Sequence edits in a minibinder against a pyridoxamine 5'-phosphate oxidase family protein

The target is a bacterial pyridoxamine 5'-phosphate oxidase family protein.

Target sequence: MPAAVESPRRRALAYLAAHRVLTLATSGPLGVWAAAVFYVNDGFDLYFLSASHTRHAQNVAASPRVAATIQEDYADWPEIQGIQCEGTAELLTGAARTHAMAIYRAKYPFLREAPPVIATALEKVGWYRLRPDRLYFVDNSRGFGHRDEINLDTFGEST

Starting binder sequence: SDDEDLDEVIERIKREAKRILESPDANSPESRRILRQLFMFLFMPIWDPDGDEELAALFEEFRR

Computed backbone of the complex, before any changes:
């Protein structure tokens, strides 16, 4: 008995929620750079932390247009799934920063009961949001080279 | 403290990890839980290309 087909959008969101690391592609005066960061999603927005002096953080400050991938190390072609996206990354302030800290702590339990020195560090790191404007879900289980562009317009879901 | 920058806080975290690893209770379940928290945080920017030989040595000691 076939189960109901899950939309590509819902599968992409489930994939984001099930994973913890994205590879961030940035550019700056020294050229392109790729760095892995731990993230949390809220919808399709991707939040991460960094020290401001890292190359990827300096690149974001200079040129906020970025790309990212999320995938596992798949052993066989039919298993390949992943996210590819591009958009804007920015350092957060105010309410947006507070939101990022809250959802990040919810995803990473070791931060909820962390020693005070970690709480101090979390107040001093930079908090960033990658907001995609194009996002693809790659899923070879749906066919050779199958890739869906995901509709990111969240206003269309409200009544 | 408020006058402490992030690098100084990171050094405090490394010192705390070292203190616990050198303690008689280093292998207790509570110590291992705290050490995991400290190392998970220290590796959150896991692509810091500056390298940190001290952090690597502390982590190898934790893994033993």
């Amino acid at each position: 008995m076939p189960a109901a087909v899950e939309s590509p959008r819902r599968r992409a969101l489930a994939y984001l929620a099930a994973h913890r690391v994205l590879t961030l592609a940035t550019s700056g005066p020294l050229g392109v750079w790729a760095a892995a960061v731990f993230y949390v999603n809220d919808g399709f927005d991707l939040y991460f932390l960094s020290a401001s002096h890292t190359r990827h953080a300096q690149n974001v400050a200079a040129s906020p247009r970025v790309a990212a991938t999320i995938q596992e190390d798949y052993a066989d072609w039919p298993e390949i799934q992943g996210i590819q996206c591009e958009g804007t990354a920015e350092l957060l302030t105010g309410a947006a920063r507070t939101h990022a800290m809250a959802i990040y702590r919810a995803k990473y339990p070791f931060l909820r009961e962390a020693p005070p020195v970690i709480a101090t560090a979390l107040e001093k790191v930079g908090w960033y949001r990658l907001r995609p404007d194009r996002l693809y879900f790659v899923d070879n289980s749906r066919g050779f080279g199958h890739r869906d562009e995901i509709n990111l317009d969240t206003f269309g879901e409200s009544t | 403290s408020d006058d402490e920058d992030l690098d100084e806080v990171i050094e405090r975290i490394k010192r705390e990890a070292k203190r616990i690893l050198e303690s008689p209770d280093a292998n207790s379940p509570e110590s291992r839980r705290i050490l995991r928290q400290l190392f998970m945080f220290l590796f959150m920017p896991i692509w810091d290309p500056d390298g940190d030989e001290e952090l690597a040595a502390l982590f190898e000691e934790f893994r033993r």

All structures and outcomes here are computed predictions, with nothing measured in a laboratory.

1. Lysine in place of Glu4, with glycine in place of Arg12, yields a binder predicted to grip the target less firmly than the starting design, which remains the current lead. Originally, the Glu4 backbone hydrogen-bonds to target Lys124, and Arg12, in helix 1, rests against target Val117. Glycine removes that side chain and may loosen the helix, but the mutant cannot be placed reliably on the target.

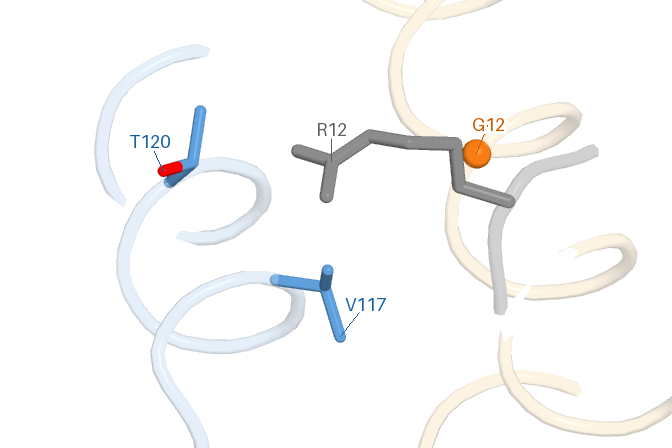
Glycine in place of Arg12, with the old side chain gray, the new residue orange, and target Val117 and Thr120 blue. The close-ups each come from a single predicted structure, whose polar contacts are dashed; the discussion ignores those that don't recur across predictions.

2. With phenylalanine in place of Leu38 and histidine in place of Met40, the binder's predicted hold is about unchanged, and neither edit is kept. In the current lead, these helix 2 residues touch target Ile118 and Phe110, respectively. Rings could plausibly cover the same nonpolar surfaces, although the mutant's position is too uncertain to tell.

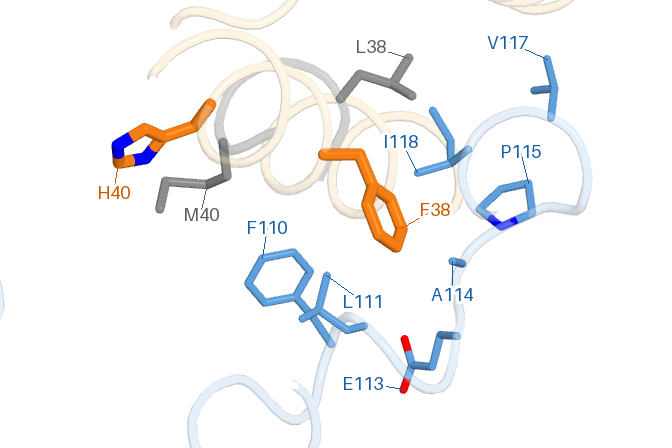
Phenylalanine in place of Leu38 and histidine in place of Met40, near target Phe110 and Ile118.

3. For valine in place of Phe41 and proline in place of Asp50, the prediction is essentially no effect on binding, so the current lead stands. Phe41, in helix 2, reaches target Ile118, Ala121 and Leu122, whereas valine reaches only Ile118. Loop residue Asp50 merely grazes target His53. New contacts elsewhere, including a hydrogen bond from binder Asp48 to target Trp33, may offset the losses.

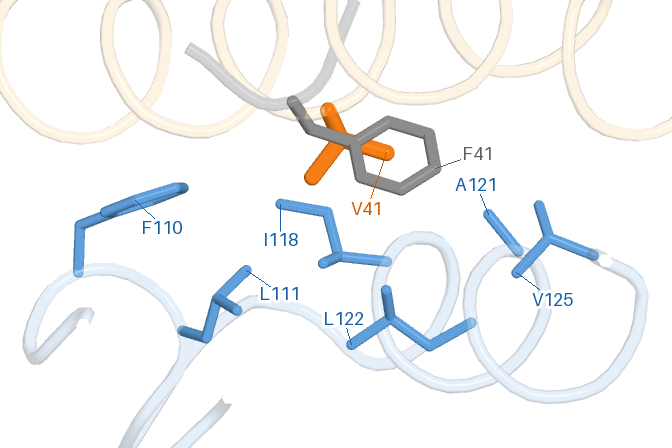
Valine in place of Phe41, with target Ile118, Ala121 and Leu122.

4. Combining proline in place of Glu4, asparagine in place of Asp7 and glutamate in place of Phe41 is expected to disfavor complex formation, and the mutant is dropped. No dependable bound structure emerges. Putting a charge against nonpolar target Ile118, Ala121 and Leu122 is a plausible cost, though it cannot be separated from the other edits.

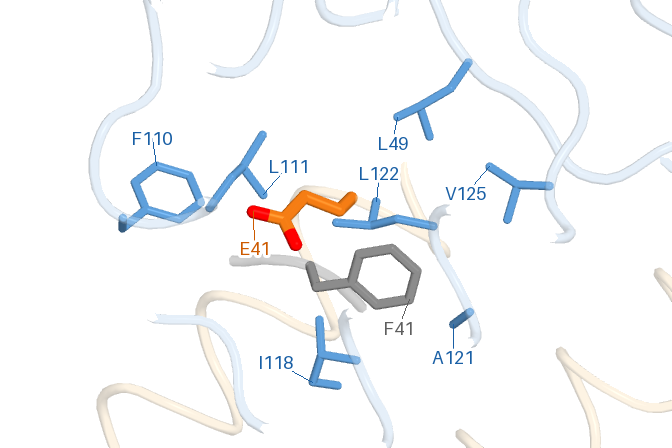
Glutamate in place of Phe41, with target Leu111, Ile118 and Leu122.

5. Given methionine in place of Ile13, isoleucine in place of Pro45 and phenylalanine in place of Pro49, the binder is predicted to bind better, and this mutant becomes the current lead. Pro45, in helix 2, has no lasting target contact, but Ile45 packs against target Leu49 and Val125 and forms a backbone-to-backbone hydrogen bond with target Ala51. Removing proline frees the backbone and restores its amide hydrogen, which may allow this fit. Met13 retains the contact with target Val117, while binder position 49 loses target Trp33. Binder Met40, Phe41 and Met44 gain target Phe38, Leu111 and Tyr108, respectively. No single edit can take the credit.

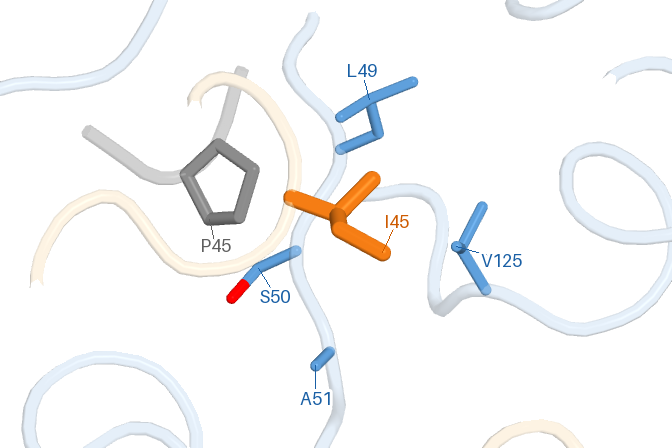
Isoleucine in place of Pro45, with target Leu49, Ala51 and Val125.

6. Alanine in place of Phe41, with glutamine in place of Arg64, yields a binder modelled to grip about as firmly as the current lead, which is retained. Alanine keeps target Ile118 but gives up Leu111, Ala121 and Leu122, and binder position 64 stays off the interface. Binder Ile45 adds packing against target Ala51, but the contacts do not fully explain why losing the ring costs so little.

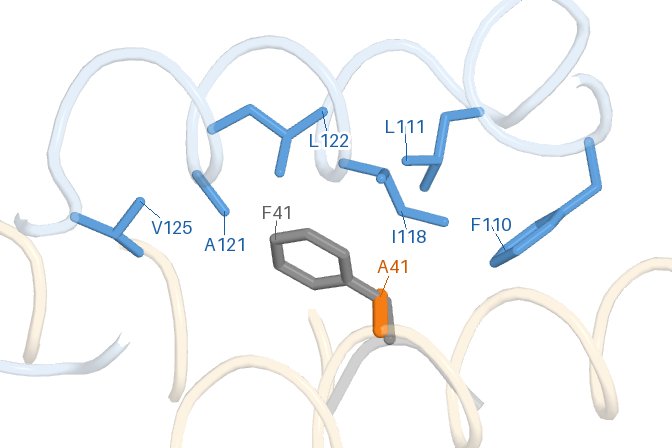
Alanine in place of Phe41, with target Leu111, Ile118, Ala121 and Leu122.

7. With tryptophan in place of Glu4, glutamine in place of Arg33 and isoleucine in place of Trp47, the computed hold is weaker, and the edits are discarded. Beforehand, the Glu4 backbone bonds to target Lys124, Arg33 skims target Glu113, and loop residue Trp47 lies against target Ala36 and Phe38. Without a trustworthy structure for the mutant, the cause is unresolved.

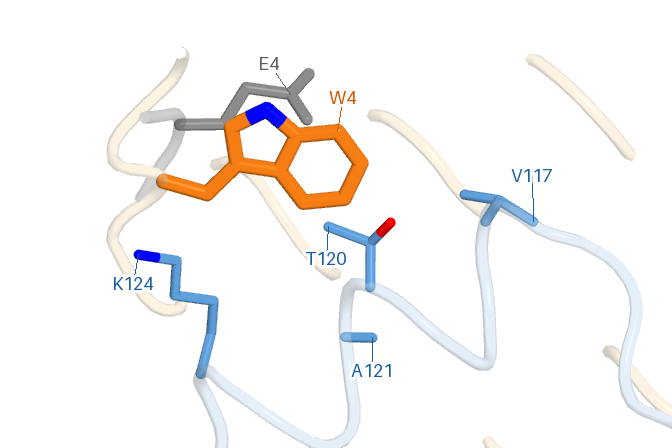
Tryptophan in place of Glu4, near target Thr120, Ala121 and Lys124.

8. For lysine in place of Asn27 and valine in place of Phe41, the prediction is no appreciable change in binding, and neither is adopted. Binder loop position 27 has no persistent contact either way. Valine touches target Phe110 and Ile118 but not Leu111, Ala121 or Leu122, again suggesting that a small nonpolar residue is tolerated here.

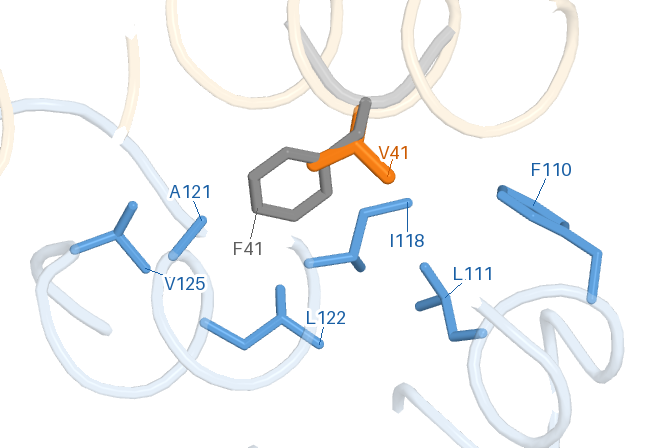
Valine in place of Phe41, with target Phe110, Ile118 and Leu122.

9. Isoleucine in place of both Arg12 and Gln37 is expected to disfavor complex formation, so the current lead stays. Ile12 still meets target Val117, and Ile37, in helix 2, keeps target Phe110 and adds Ala114. Elsewhere, binder Asp5 gains a salt bridge to target Lys124 as Glu4 loses its backbone bond there, and binder Leu6 and Val9 lose target Ala121 and Thr120, respectively. Poorer seating of helix 1 may outweigh the gains.

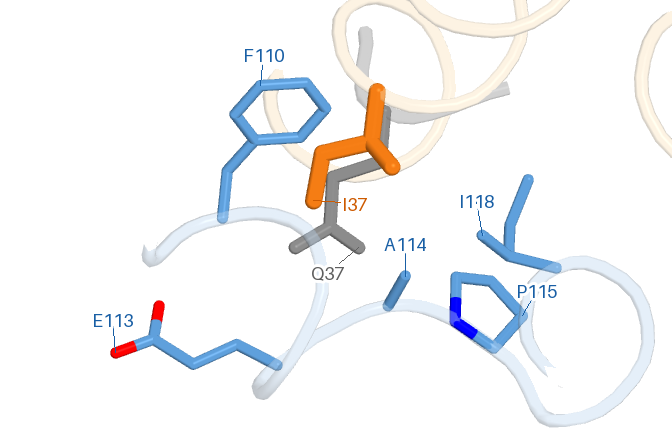
Isoleucine in place of Gln37, with target Phe110, Ala114 and Pro115.

10. Given phenylalanine in place of Asp3, arginine in place of Glu4 and alanine in place of Val9, the binder is predicted to bind worse, and the mutant is set aside. Val9, in helix 1, spans target Thr120, Ala121 and Lys124, while alanine touches only Ala121. Arg4 lacks the backbone bond to target Lys124, and Phe3 finds no stable partner. Thinner packing and added positive charge near that lysine could both contribute.

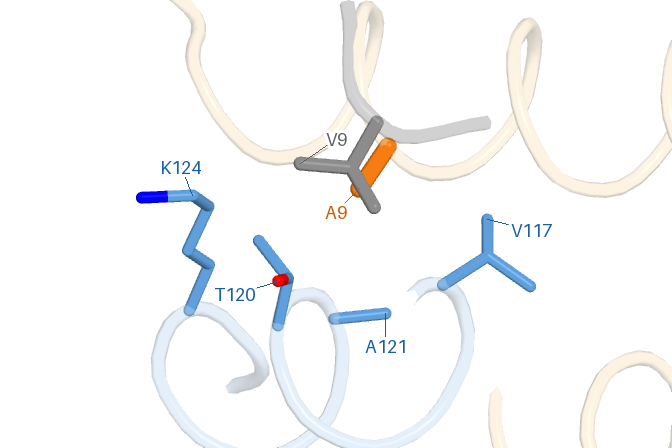
Alanine in place of Val9, with target Thr120, Ala121 and Lys124.

11. Lysine in place of Asp3, with asparagine in place of Leu38, yields a binder predicted to grip less firmly, and neither edit is kept. Lys3 picks up target His53, but Asn38 only brushes target Ile118, against which leucine packs. A shorter, polar side chain probably suits this nonpolar partner poorly, although its effect is not isolated.

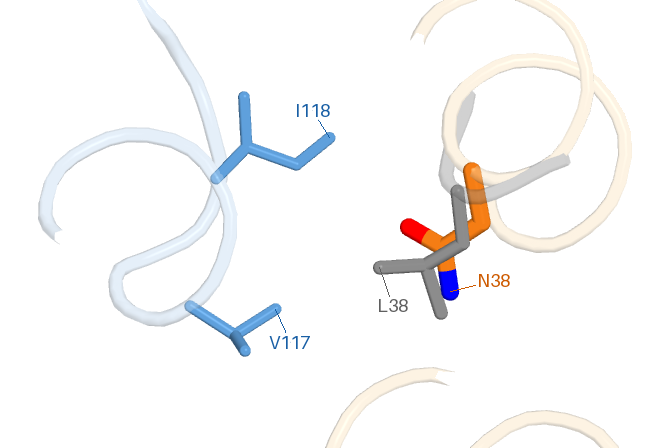
Asparagine in place of Leu38, beside target Val117 and Ile118.

12. With asparagine in place of Ile45 and phenylalanine in place of Trp47, the modelled hold is about unchanged, and the current lead stands. Asn45 keeps target Leu49 but loses Val125 and the backbone bond to Ala51, while Phe47 lets go of target Ala36 and Phe38. The contacts do not account for this outcome, which suggests that those lost are not essential.

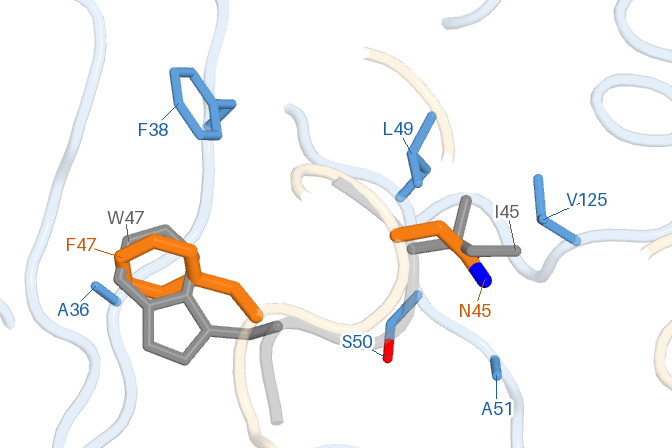
Asparagine in place of Ile45 and phenylalanine in place of Trp47, with target Ala36, Phe38, Leu49 and Val125.

13. For proline in place of Leu6, tryptophan in place of Met13 and alanine in place of Ile45, the prediction is reduced binding, and the mutant is dropped. Leu6, in helix 1, sits among target Ala51, Ala121, Lys124 and Val125. Proline may disturb that fit, tryptophan may crowd target Val117, and alanine offers target Leu49 less surface. These remain guesses because the bound arrangement is uncertain.

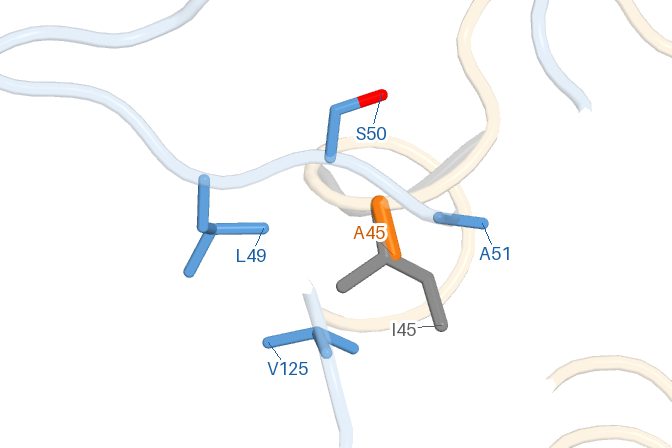
Alanine in place of Ile45, with target Leu49, Ala51 and Val125.

14. Leucine in place of Ile46, with glycine in place of Trp47, is expected to favor complex formation strongly, and both edits enter the current lead. Like isoleucine, Leu46 in helix 2 only grazes target Ala51 and Thr54, now also His53. Gly47 gives up tryptophan's packing against target Ala36 and Phe38, so the contacts do not explain the large gain. Glycine may ease the turn out of the helix, or leucine may stabilize the helix itself.

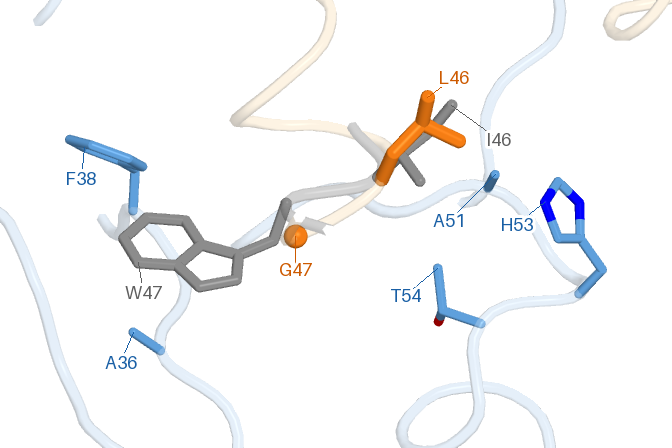
Leucine in place of Ile46 and glycine in place of Trp47, with target Ala36, Phe38, His53 and Thr54.

15. Given glutamine in place of Leu6, isoleucine in place of Phe41 and tyrosine in place of Leu46, the binder is predicted to bind worse, and none is retained. Gln6 loses target Ala121 but hydrogen-bonds to target Ser52 and Lys124, and Tyr46 packs against target His53. Ile41 loses target Ala121 and Leu122, yet valine and alanine do so without evident penalty, leaving the cause unclear.

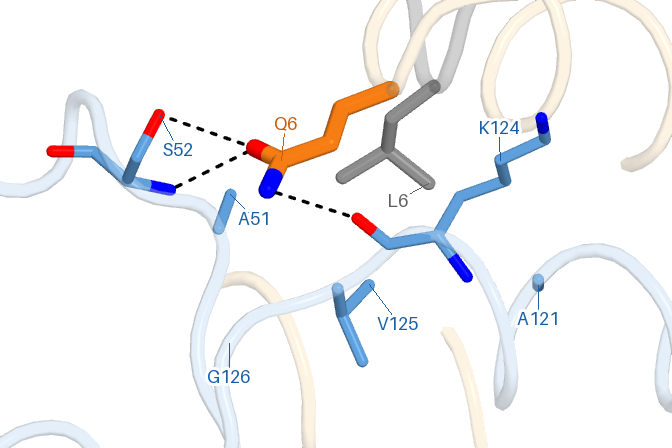
Glutamine in place of Leu6, with target Ser52, Ala121 and Lys124.

16. Asparagine in place of Asp2, with tyrosine in place of Phe41, yields a binder computed to grip far less firmly, so the current lead stays. Asn2 loses only glancing contacts with target Thr120 and Lys124. Tyr41 packs against target Phe110 and hydrogen-bonds to its backbone but leaves Ala121 and Leu122, while binder Met44 and Ile45 lose target Phe110 and Leu49, respectively. Accommodating the added hydroxyl may unsettle the neighboring packing of helix 2.

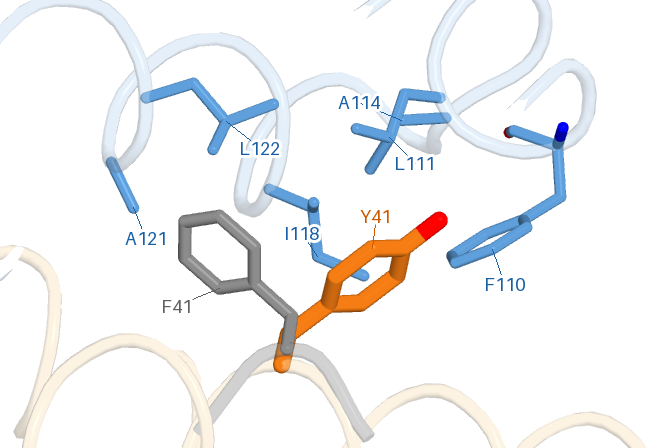
Tyrosine in place of Phe41, with target Phe110, Leu111 and Ile118.

17. With proline in place of both Asp5 and Leu38, the predicted hold is far weaker, and the edits are discarded. Binder loop position 5 skims target Lys124 either way, whereas Pro38 nearly loses target Ile118. Proline within a helix interrupts backbone hydrogen bonding, so strain in helix 2 is a plausible reason for so large a drop.

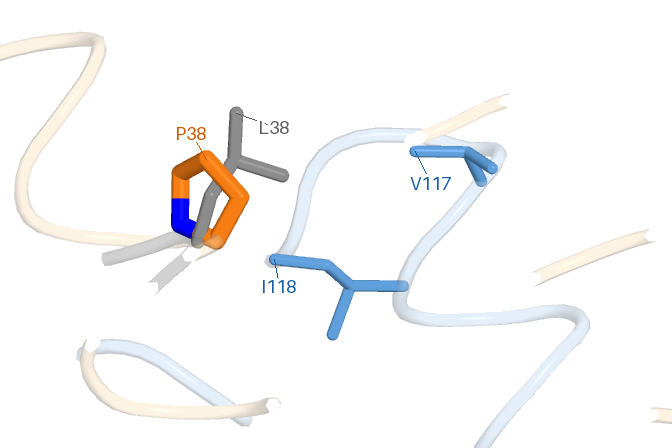
Proline in place of Leu38, beside target Val117 and Ile118.

18. For glutamate in place of Leu6 and arginine in place of Glu60, the prediction is enhanced binding, and this mutant becomes the current lead. Glu6 retains packing against target Ala51, Lys124 and Val125 and adds hydrogen bonds to the backbone and side chain of target Ser52. It loses target Ala121, which binder Met13 now touches, and binder Phe41 gains target Leu49. Binder position 60, in helix 3, stays off the interface, so Glu6 is the likelier contributor, though an indirect effect of Arg60 remains possible.

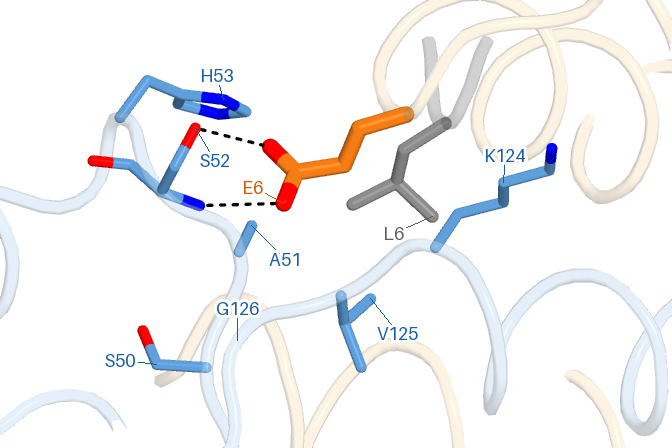
Glutamate in place of Leu6, with target Ala51, Ser52, Lys124 and Val125.

The best design overall is mutant 18, which carries Glu6, Met13, Ile45, Leu46, Gly47, Phe49 and Arg60. Its interface is modelled with confidence, and it is predicted to bind far better than the starting design.

Final binder sequence: SDDEDEDEVIERMKREAKRILESPDANSPESRRILRQLFMFLFMILGDFDGDEELAALFREFRR

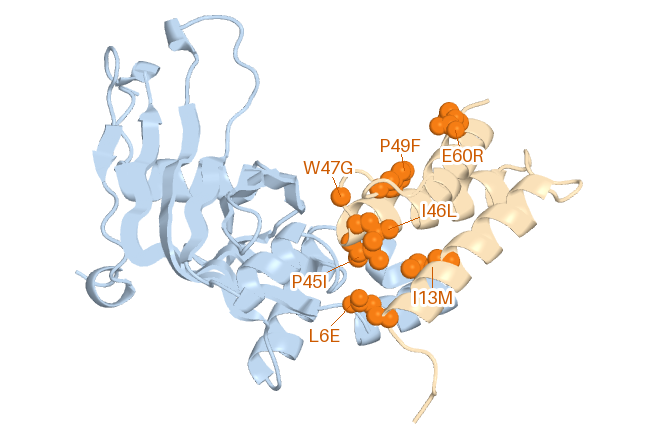
The whole final complex, with the target pale blue, the binder pale orange and side chains that differ from the start as orange spheres.

The predictions favor a binder that lays two helices across a mostly nonpolar target surface. In helix 2, binder Met40, Phe43 and Met44 cover the aromatic patch of target Phe38, Tyr104, Tyr108 and Phe110, with binder Gln37 alongside. Binder position 38 appears to need a sizable nonpolar residue facing target Ile118. Binder Phe41 reaches widely among target Leu49, Leu111, Ile118, Ala121 and Leu122, though alanine and valine are tolerated. Binder Ile45 suits target Leu49 and Val125, with asparagine also tolerated, and the Leu46 and Gly47 pair that follows is strongly favored despite little direct contact.

In helix 1, the favored design sets Val9, Arg12 and Met13 against the target helix bearing Val117, Thr120, Ala121 and Lys124, while the preceding Glu4 bonds to that lysine through its backbone. At binder position 6, glutamate combines packing with hydrogen bonds to target Ser52.

Because every mutant combines edits, the cautions are inferences. The predictions argue against proline at binder position 6 or 38, asparagine at 38, tyrosine or glutamate at 41, shrinking Val9, and replacing Glu4 or Arg12.